The target was a PH domain-containing protein from Eubacteriales, possibly a single domain of a longer chain. Its site lay on a pair of strands and the loop joining them, where exposed hydrophobic side chains were flanked by basic ones.

Target sequence: MGAQYVKEFNADLGELSLLAGGKHWKRFHASKIIKFQRTTGIKKILFFSKPVERIEVHVQGEDAPYIIEKGIIKDDFQWIVDVLKRFAEKNKVPFNE

The starting binder was an antibody Fv with a heavy chain (HC) and a light chain (LC): VH: QVQLVQSGAEVKKPGSSVKVSCKASGGSISDFAISWVRQAPGQGLEWMGWIVPDFDATNYAQKFQGRVIITADESSNTAYMELNSLKSEDTAVYYCAKVPWYTWEDSGSSSGNAFDIWGQGTMVTVSS VL: DIVLTQTPLSLPVSLGDQASISCRSSQSLDDSDDEIELHWYLQKPGQSPKLLIYKVSNRASGVPDRFSGSGSGTDFTLKISRVEAEDLGVYFCSQVTSSGRYTFGAGTKLELK

This is the structural model for those sequences.
Amino acid sequence: MGAQYVKEFNADLGELSLLAGGKHWKRFHASKIIKFQRTTGIKKILFFSKPVERIEVHVQGEDAPYIIEKGIIKDDFQWIVDVLKRFAEKNKVPFNE
Amino acid sequence: QVQLVQSGAEVKKPGSSVKVSCKASGGSISDFAISWVRQAPGQGLEWMGWIVPDFDATNYAQKFQGRVIITADESSNTAYMELNSLKSEDTAVYYCAKVPWYTWEDSGSSSGNAFDIWGQGTMVTVSS
Amino acid sequence: DIVLTQTPLSLPVSLGDQASISCRSSQSLDDSDDEIELHWYLQKPGQSPKLLIYKVSNRASGVPDRFSGSGSGTDFTLKISRVEAEDLGVYFCSQVTSSGRYTFGAGTKLELK
Repeated sequence: MGAQYVKEFNADLGELSLLAGGKHWKRFHASKIIKFQRTTGIKKILFFSKPVERIEVHVQGEDAPYIIEKGIIKDDFQWIVDVLKRFAEKNKVPFNE
Repeated sequence: QVQLVQSGAEVKKPGSSVKVSCKASGGSISDFAISWVRQAPGQGLEWMGWIVPDFDATNYAQKFQGRVIITADESSNTAYMELNSLKSEDTAVYYCAKVPWYTWEDSGSSSGNAFDIWGQGTMVTVSS
Repeated sequence: DIVLTQTPLSLPVSLGDQASISCRSSQSLDDSDDEIELHWYLQKPGQSPKLLIYKVSNRASGVPDRFSGSGSGTDFTLKISRVEAEDLGVYFCSQVTSSGRYTFGAGTKLELK
């Protein structure tokens, strides 16, 4: 699989758990998370466009970020934003918007 | 970083078909377009077509219309180019290349519709 | 069908020379768009092409500032202020129309005298 689209996540204290690409949970200590990158706007590829709202989770040692995207993950997206912002603040991880 | 890794070299007889794969890593093919470009020995680059999987869209160069089929399998993060009714003049290296996505706010600072990442190429030889 | 004509097809140089490569389009690329989709690629011997210059004048990541692009309308130029051995190879210009159709120039081989 290319970039890992997240189906479920759990953020607890200093650990982020992601269910992406398959059936296996991956756990990351906050110290391994480089940044969260939020993207909101109109996505363009060639001459096509559509709305996009996602959070990328960039992890040390991973070649690709994990993708939490509105419309793919089941949870309410604003709730996800709030949870990850609190996790990032508590663990001193950059959260870029 | 996105990487594109292509299937291995192939030797084909005239009249047959070839299907070359292009597997992406470091990004999802749902987030970009995959273009196919070929290069005959000692010759220049020739655009064949592209696929935009997220929009279910394809476009083919007029020269290849009716002979080329470009597809994508998002579950395997792999694009494919199939060229039918092969002739000796189809002997070439076949490249896949990526066109990135960007947001409207970033359009001025993006590479636009350039091919920013290329696969390693797949040699297809058509001979009797 | 926008045809890109590159000149020269072969450009022999000595290291340290200035080099200039031309790409001329059969139609103006200034089609009411602020950004012209004219790009340059370098293919070094035995390698895949790599993006060098995008949208006329912007250097791709990692491209040294001795490379510069310019032009408008139908006339575009790639310049190398001081050629180094790593710059040798074939340079291609490319464009894409609003219809999504790409074309390439025939290439300019930059080679040692």

Residues were numbered sequentially along each chain, not by an antibody scheme. All structures and outcomes came from computational prediction, and none was measured in an assay.

## Candidate 1

HC D54P + LC S98V was expected to weaken binding. HC D54, in CDR-H2, had formed salt bridges with target K43 and K50, while LC S98 only grazed target F47. Proline could not replace that charge pairing, a plausible cost, although the mutations were not separated and the complex could not be modelled reliably.

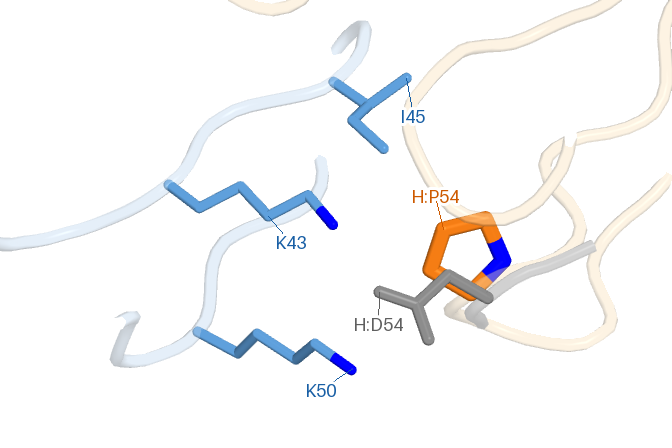
HC D54P overlaid on the earlier pose near target K43, I45 and K50, with the old side chain gray, the new one orange and target residues blue. These views use one predicted model apiece and draw its polar contacts as dashes; only those that persist from model to model count as bonds in the text.

## Candidate 2

For HC G26M + HC D31R, predicted binding was lower. HC G26 had been peripheral, but HC D31, in CDR-H1, had hydrogen-bonded to target Y5 and paired with target K43 and R54. Arginine may have been repelled by those basic residues, though no dependable pose emerged to confirm it.

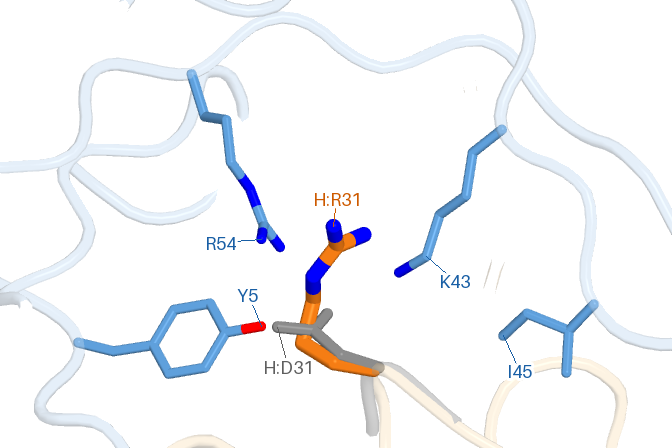
HC D31R overlaid on the earlier pose near target Y5, K43, I45 and R54.

## Candidate 3

In terms of predicted binding, HC V99W + HC N113F was a large step backward. Both original CDR-H3 residues had rested against target L46. Two aromatic replacements may have overcrowded this leucine, but the binder's placement was too uncertain to tell.

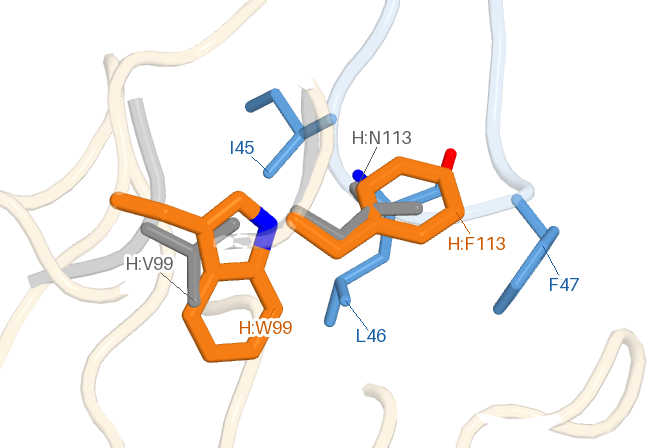
HC V99W + HC N113F overlaid on the earlier pose near target I45, L46 and F47.

## Candidate 4

With HC W101D + LC S99I, the running best was outperformed as a predicted binder, and both mutations were carried forward. HC W101 had packed against target T39, K43 and I45, whereas the aspartate held no stable contact. LC I99 brushed target F47, where serine had made no lasting contact.

The pose shifted: HC D54 gained a backbone hydrogen bond to target K50, while HC D31 lost its salt bridge to target R54 and HC Y102 left target K44. The gain may have come from this reseating, but neither mutation could be credited alone.

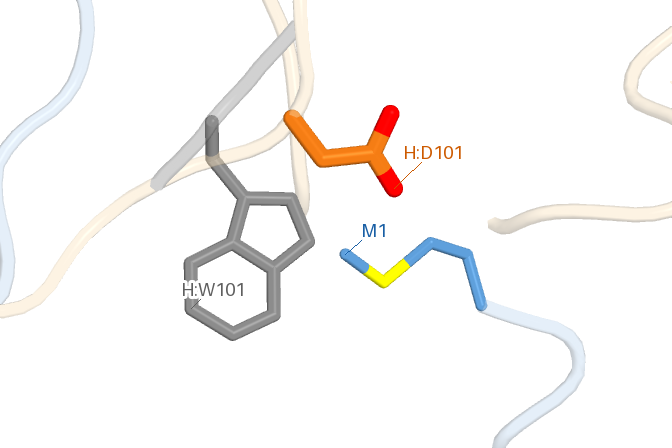
HC W101D, with the old binder overlaid on the new pose and target M1 drawn.

## Candidate 5

HC F32I + HC V99R was expected to weaken binding greatly, and gave no reliable pose. HC F32 had only skimmed target I45, while HC V99 had packed against target L46. This second failure with a large residue at HC 99 hinted at limited room, although neither substitution was tested alone.

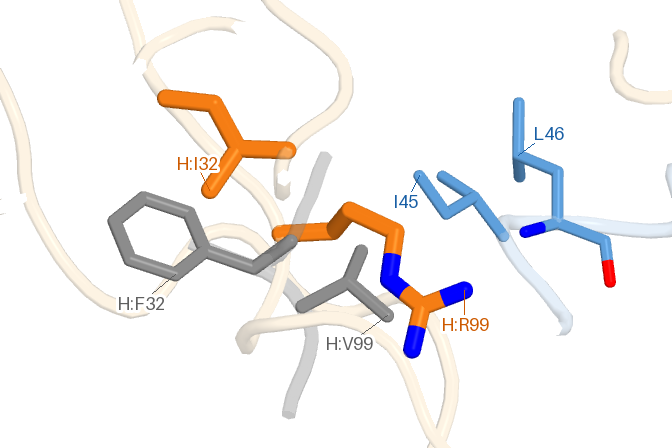
HC F32I + HC V99R beside target I45 and L46.

## Candidate 6

For HC D101P, predicted binding was much lower. Unlike aspartate, proline lightly touched target K43, K44 and I45. The pose moved, restoring the backbone bond between HC Y102 and target K44 but breaking that between HC D54 and target K50. The rigid proline may have forced CDR-H3 into a less favorable shape.

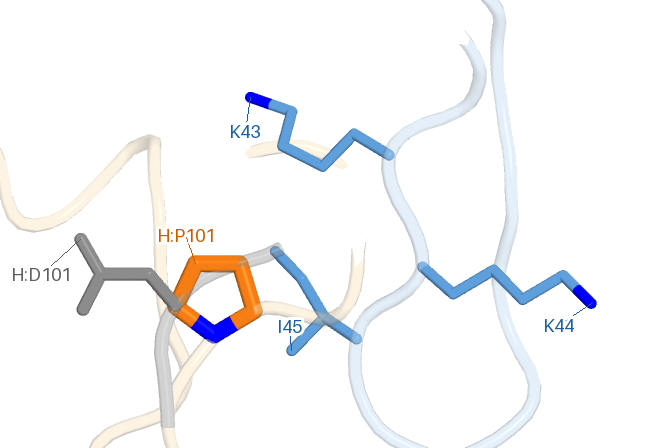
HC D101P near target K43, K44 and I45, with the old binder overlaid on the new pose.

## Candidate 7

In terms of predicted binding, HC E105D was a step backward. Aspartate kept the backbone hydrogen bond to target I42 but lost glutamate's packing against it, and HC W104 lost that contact too. With charge unchanged, side-chain length appeared to matter.

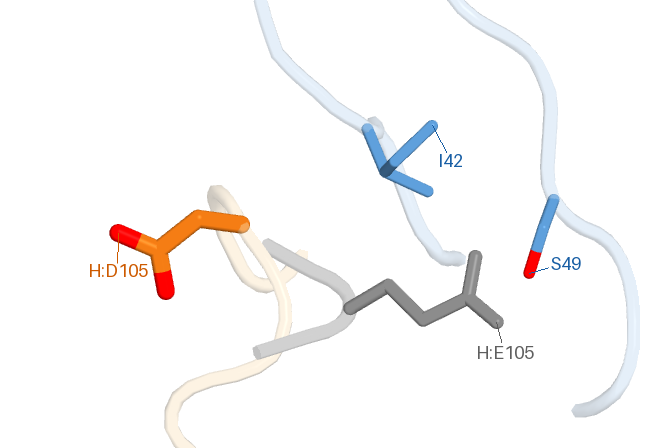
HC E105D beside target I42 and S49.

## Candidate 8

With HC D54R + LC S98T, the running best remained by far the better predicted binder. The LC mutation was conservative and at the margin, near target F47. The HC mutation put a positive charge where aspartate had bridged target K43 and K50, making repulsion the likelier cause, though no trustworthy pose was obtained.

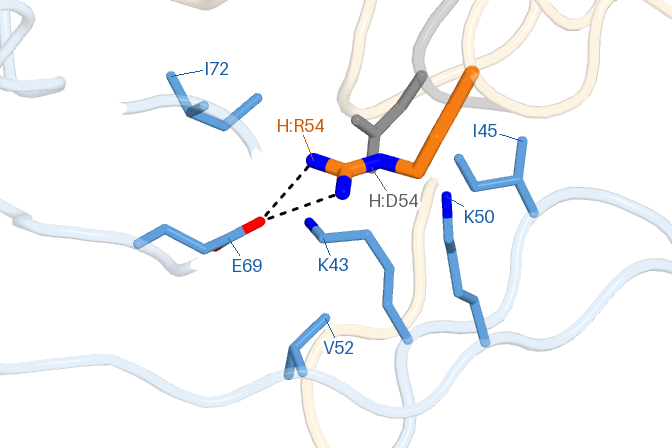
HC D54R among target K43, I45, K50, V52, E69 and I72.

## Candidate 9

HC D101M was expected to weaken binding. Methionine packed against target K43 and I45, which aspartate had not done, but HC Y102 lost both of those contacts and bonded to the target K44 backbone again. Together with the proline result, this suggested that HC 101 served best by leaving that surface to its neighbor.

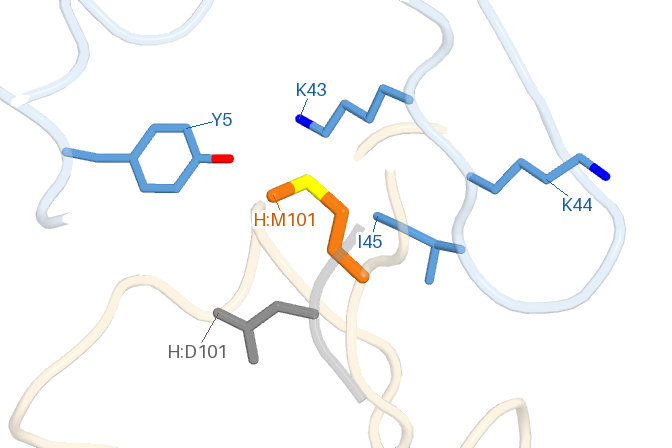
HC D101M near target Y5, K43, K44 and I45, with the old binder overlaid on the new pose.

## Candidate 10

For HC W104Y, predicted binding was lower. The tryptophan had lain across target T39, G41, I42, K43, V52 and R54. Tyrosine packed only against target I42 and V52, and its new hydrogen bond to target R54 apparently did not make up for the smaller ring.

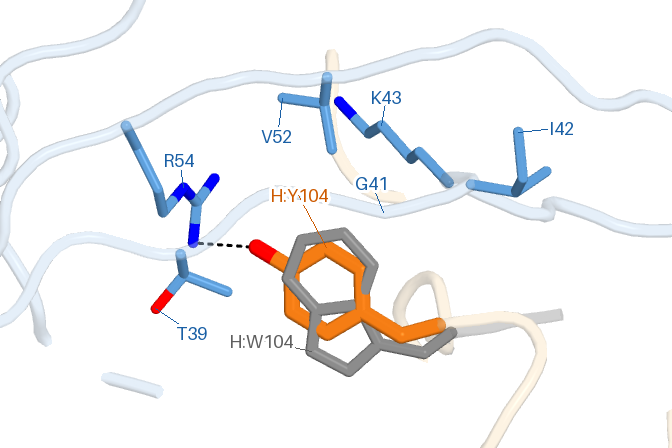
HC W104Y against target T39, G41, I42, K43, V52 and R54.

## Candidate 11

In terms of predicted binding, HC E105R was a setback. Arginine kept neither the backbone bond nor the packing with target I42, and HC W104 slipped off target K43. Length alone was therefore insufficient, and a positive charge probably suited this basic strand poorly.

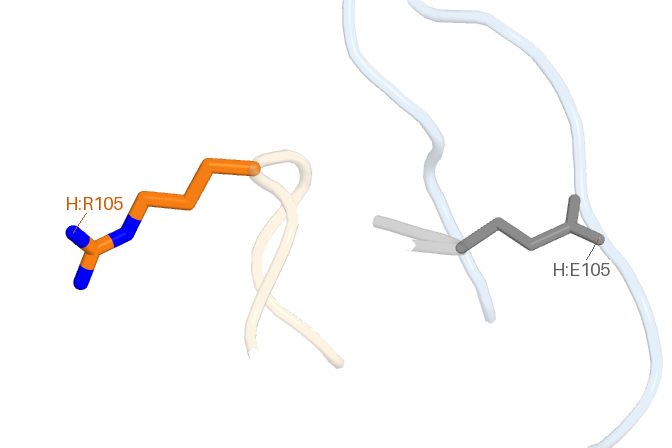
HC E105R, with the old binder overlaid on the new pose and no target residue near enough to draw.

## Candidate 12

With HC N113Y, the running best was outperformed in predicted binding, and the mutation was kept. Asparagine had simply packed against target L46. Tyrosine covered both target L46 and F47 and hydrogen-bonded to the leucine's backbone. A ring with a polar tip seemed well matched to this hydrophobic loop, which also cast suspicion on HC V99W in candidate 3.

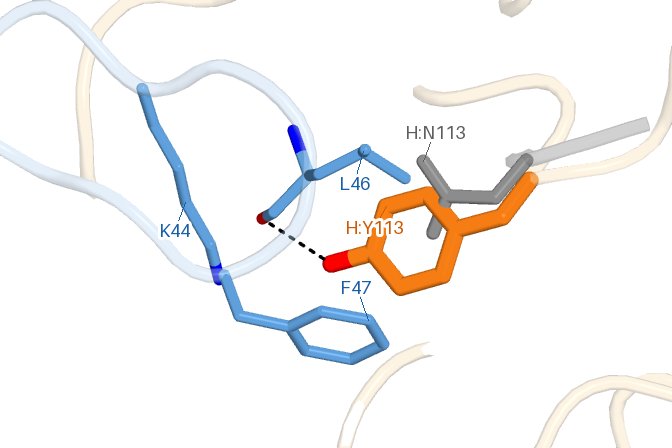
HC N113Y beside target K44, L46 and F47.

## Candidate 13

HC S30H + HC V99N was expected to improve binding, and both mutations were retained. Histidine preserved serine's packing on target Y5 and backbone bond to target K43, and added packing on target I72 and a hydrogen bond to target E69. HC N99 lay against target L46, as valine had.

Nearby, HC S111 gained a hydrogen bond to the target L46 backbone while HC Y113 lost its own, and HC D31 lost its salt bridge to target K43. The histidine's reach offered the most visible explanation, but its contribution was not isolated.

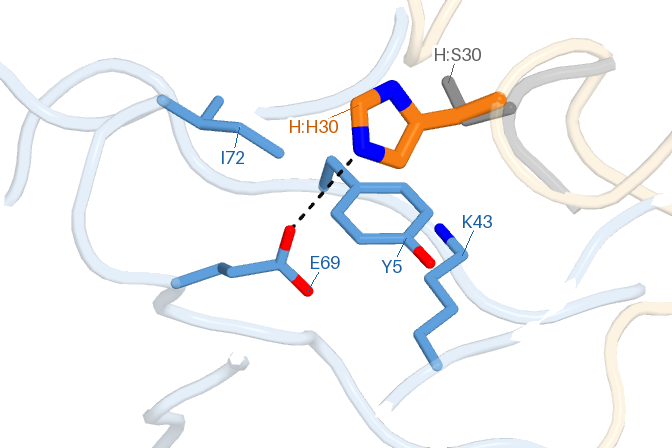
HC S30H beside target Y5, K43, E69 and I72.

## Candidate 14

For HC D31F, predicted binding was much lower. Aspartate had packed against and hydrogen-bonded to target Y5, whereas phenylalanine lay against target I72. HC S28 and HC H30 also lost target Y5, and HC H30 lost its bond to target K43. The ring appeared to dislodge CDR-H1, despite new contacts between HC Y102 and target Y5.

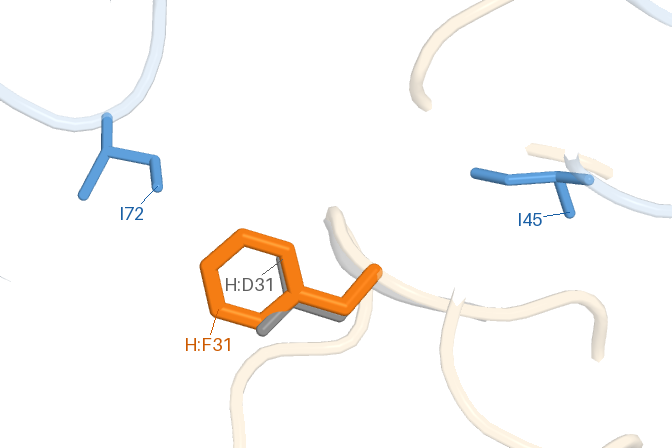
HC D31F near target I45 and I72, with the old binder overlaid on the new pose.

## Candidate 15

In terms of predicted binding, HC W104Y + LC I99S was a large step backward. Tyrosine again bonded to target R54 but covered less than tryptophan, and LC S99 gave up the light touch on target F47. HC S111 also lost target L46. The drop exceeded that for HC W104Y alone, hinting that the isoleucine helped, although the running best had changed in between.

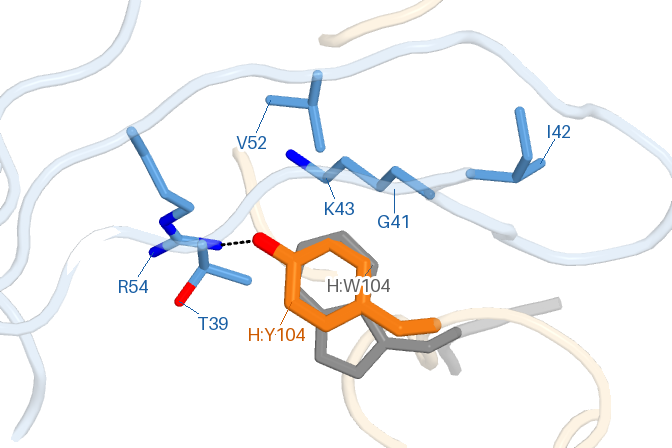
HC W104Y against target T39, G41, I42, K43, V52 and R54.

## Candidate 16

With HC D31S + HC F55W, the running best remained the better predicted binder. Serine lost the hydrogen bond to target Y5 and only grazed it. Tryptophan kept phenylalanine's packing on target I45, F48, S49 and K50 and added target K43. The loss at HC 31 may have outweighed this, but the two effects could not be separated.

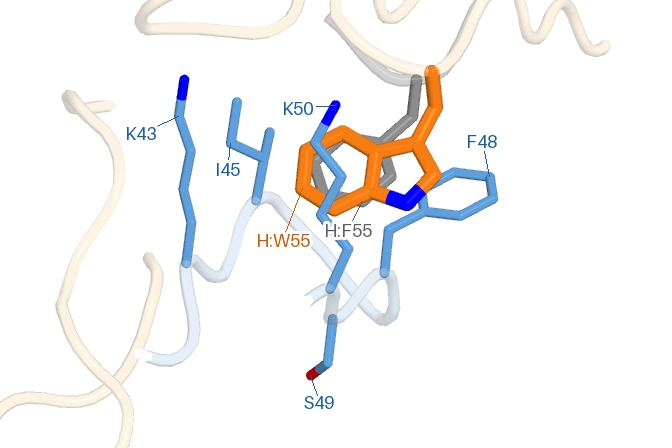
HC F55W against target K43, I45, F48, S49 and K50.

## The final design and the target's preferences

The best design overall was candidate 13, carrying HC S30H + HC V99N + HC W101D + HC N113Y + LC S99I. Its interface was modelled with confidence, and its predicted binding was far better than at the start.

Final sequence: VH: QVQLVQSGAEVKKPGSSVKVSCKASGGSIHDFAISWVRQAPGQGLEWMGWIVPDFDATNYAQKFQGRVIITADESSNTAYMELNSLKSEDTAVYYCAKNPDYTWEDSGSSSGYAFDIWGQGTMVTVSS VL: DIVLTQTPLSLPVSLGDQASISCRSSQSLDDSDDEIELHWYLQKPGQSPKLLIYKVSNRASGVPDRFSGSGSGTDFTLKISRVEAEDLGVYFCSQVTSIGRYTFGAGTKLELK

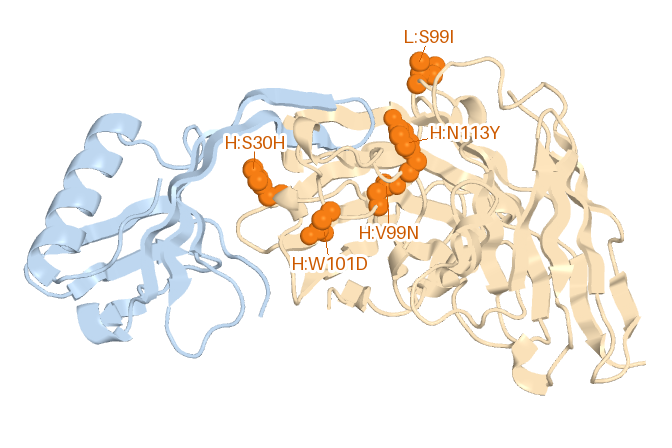
The whole final complex, with the target pale blue, the binder pale orange and side chains that differ from the start as orange spheres.

The predictions favored aromatic cover for the target's hydrophobic I45–F48 stretch, supplied by HC W50 and HC F55, which were present from the start, and by tyrosine at HC 113. Along the neighboring strand, they favored a broad tryptophan at HC 104 and glutamate at HC 105, against target I42. Polar recognition rested on aspartate at HC 54 for target K43 and K50, and aspartate at HC 31 for target Y5. Histidine at HC 30, asparagine at HC 99 and isoleucine at LC 99 were favored only as members of pairs.

The predictions disfavored arginine near the target's basic residues, bulk at HC 31 and probably HC 99, and smaller side chains at HC 104 or HC 105. At HC 101 they preferred an aspartate that stayed clear of the target to a proline or methionine that touched it, so added contact did not always make a better design.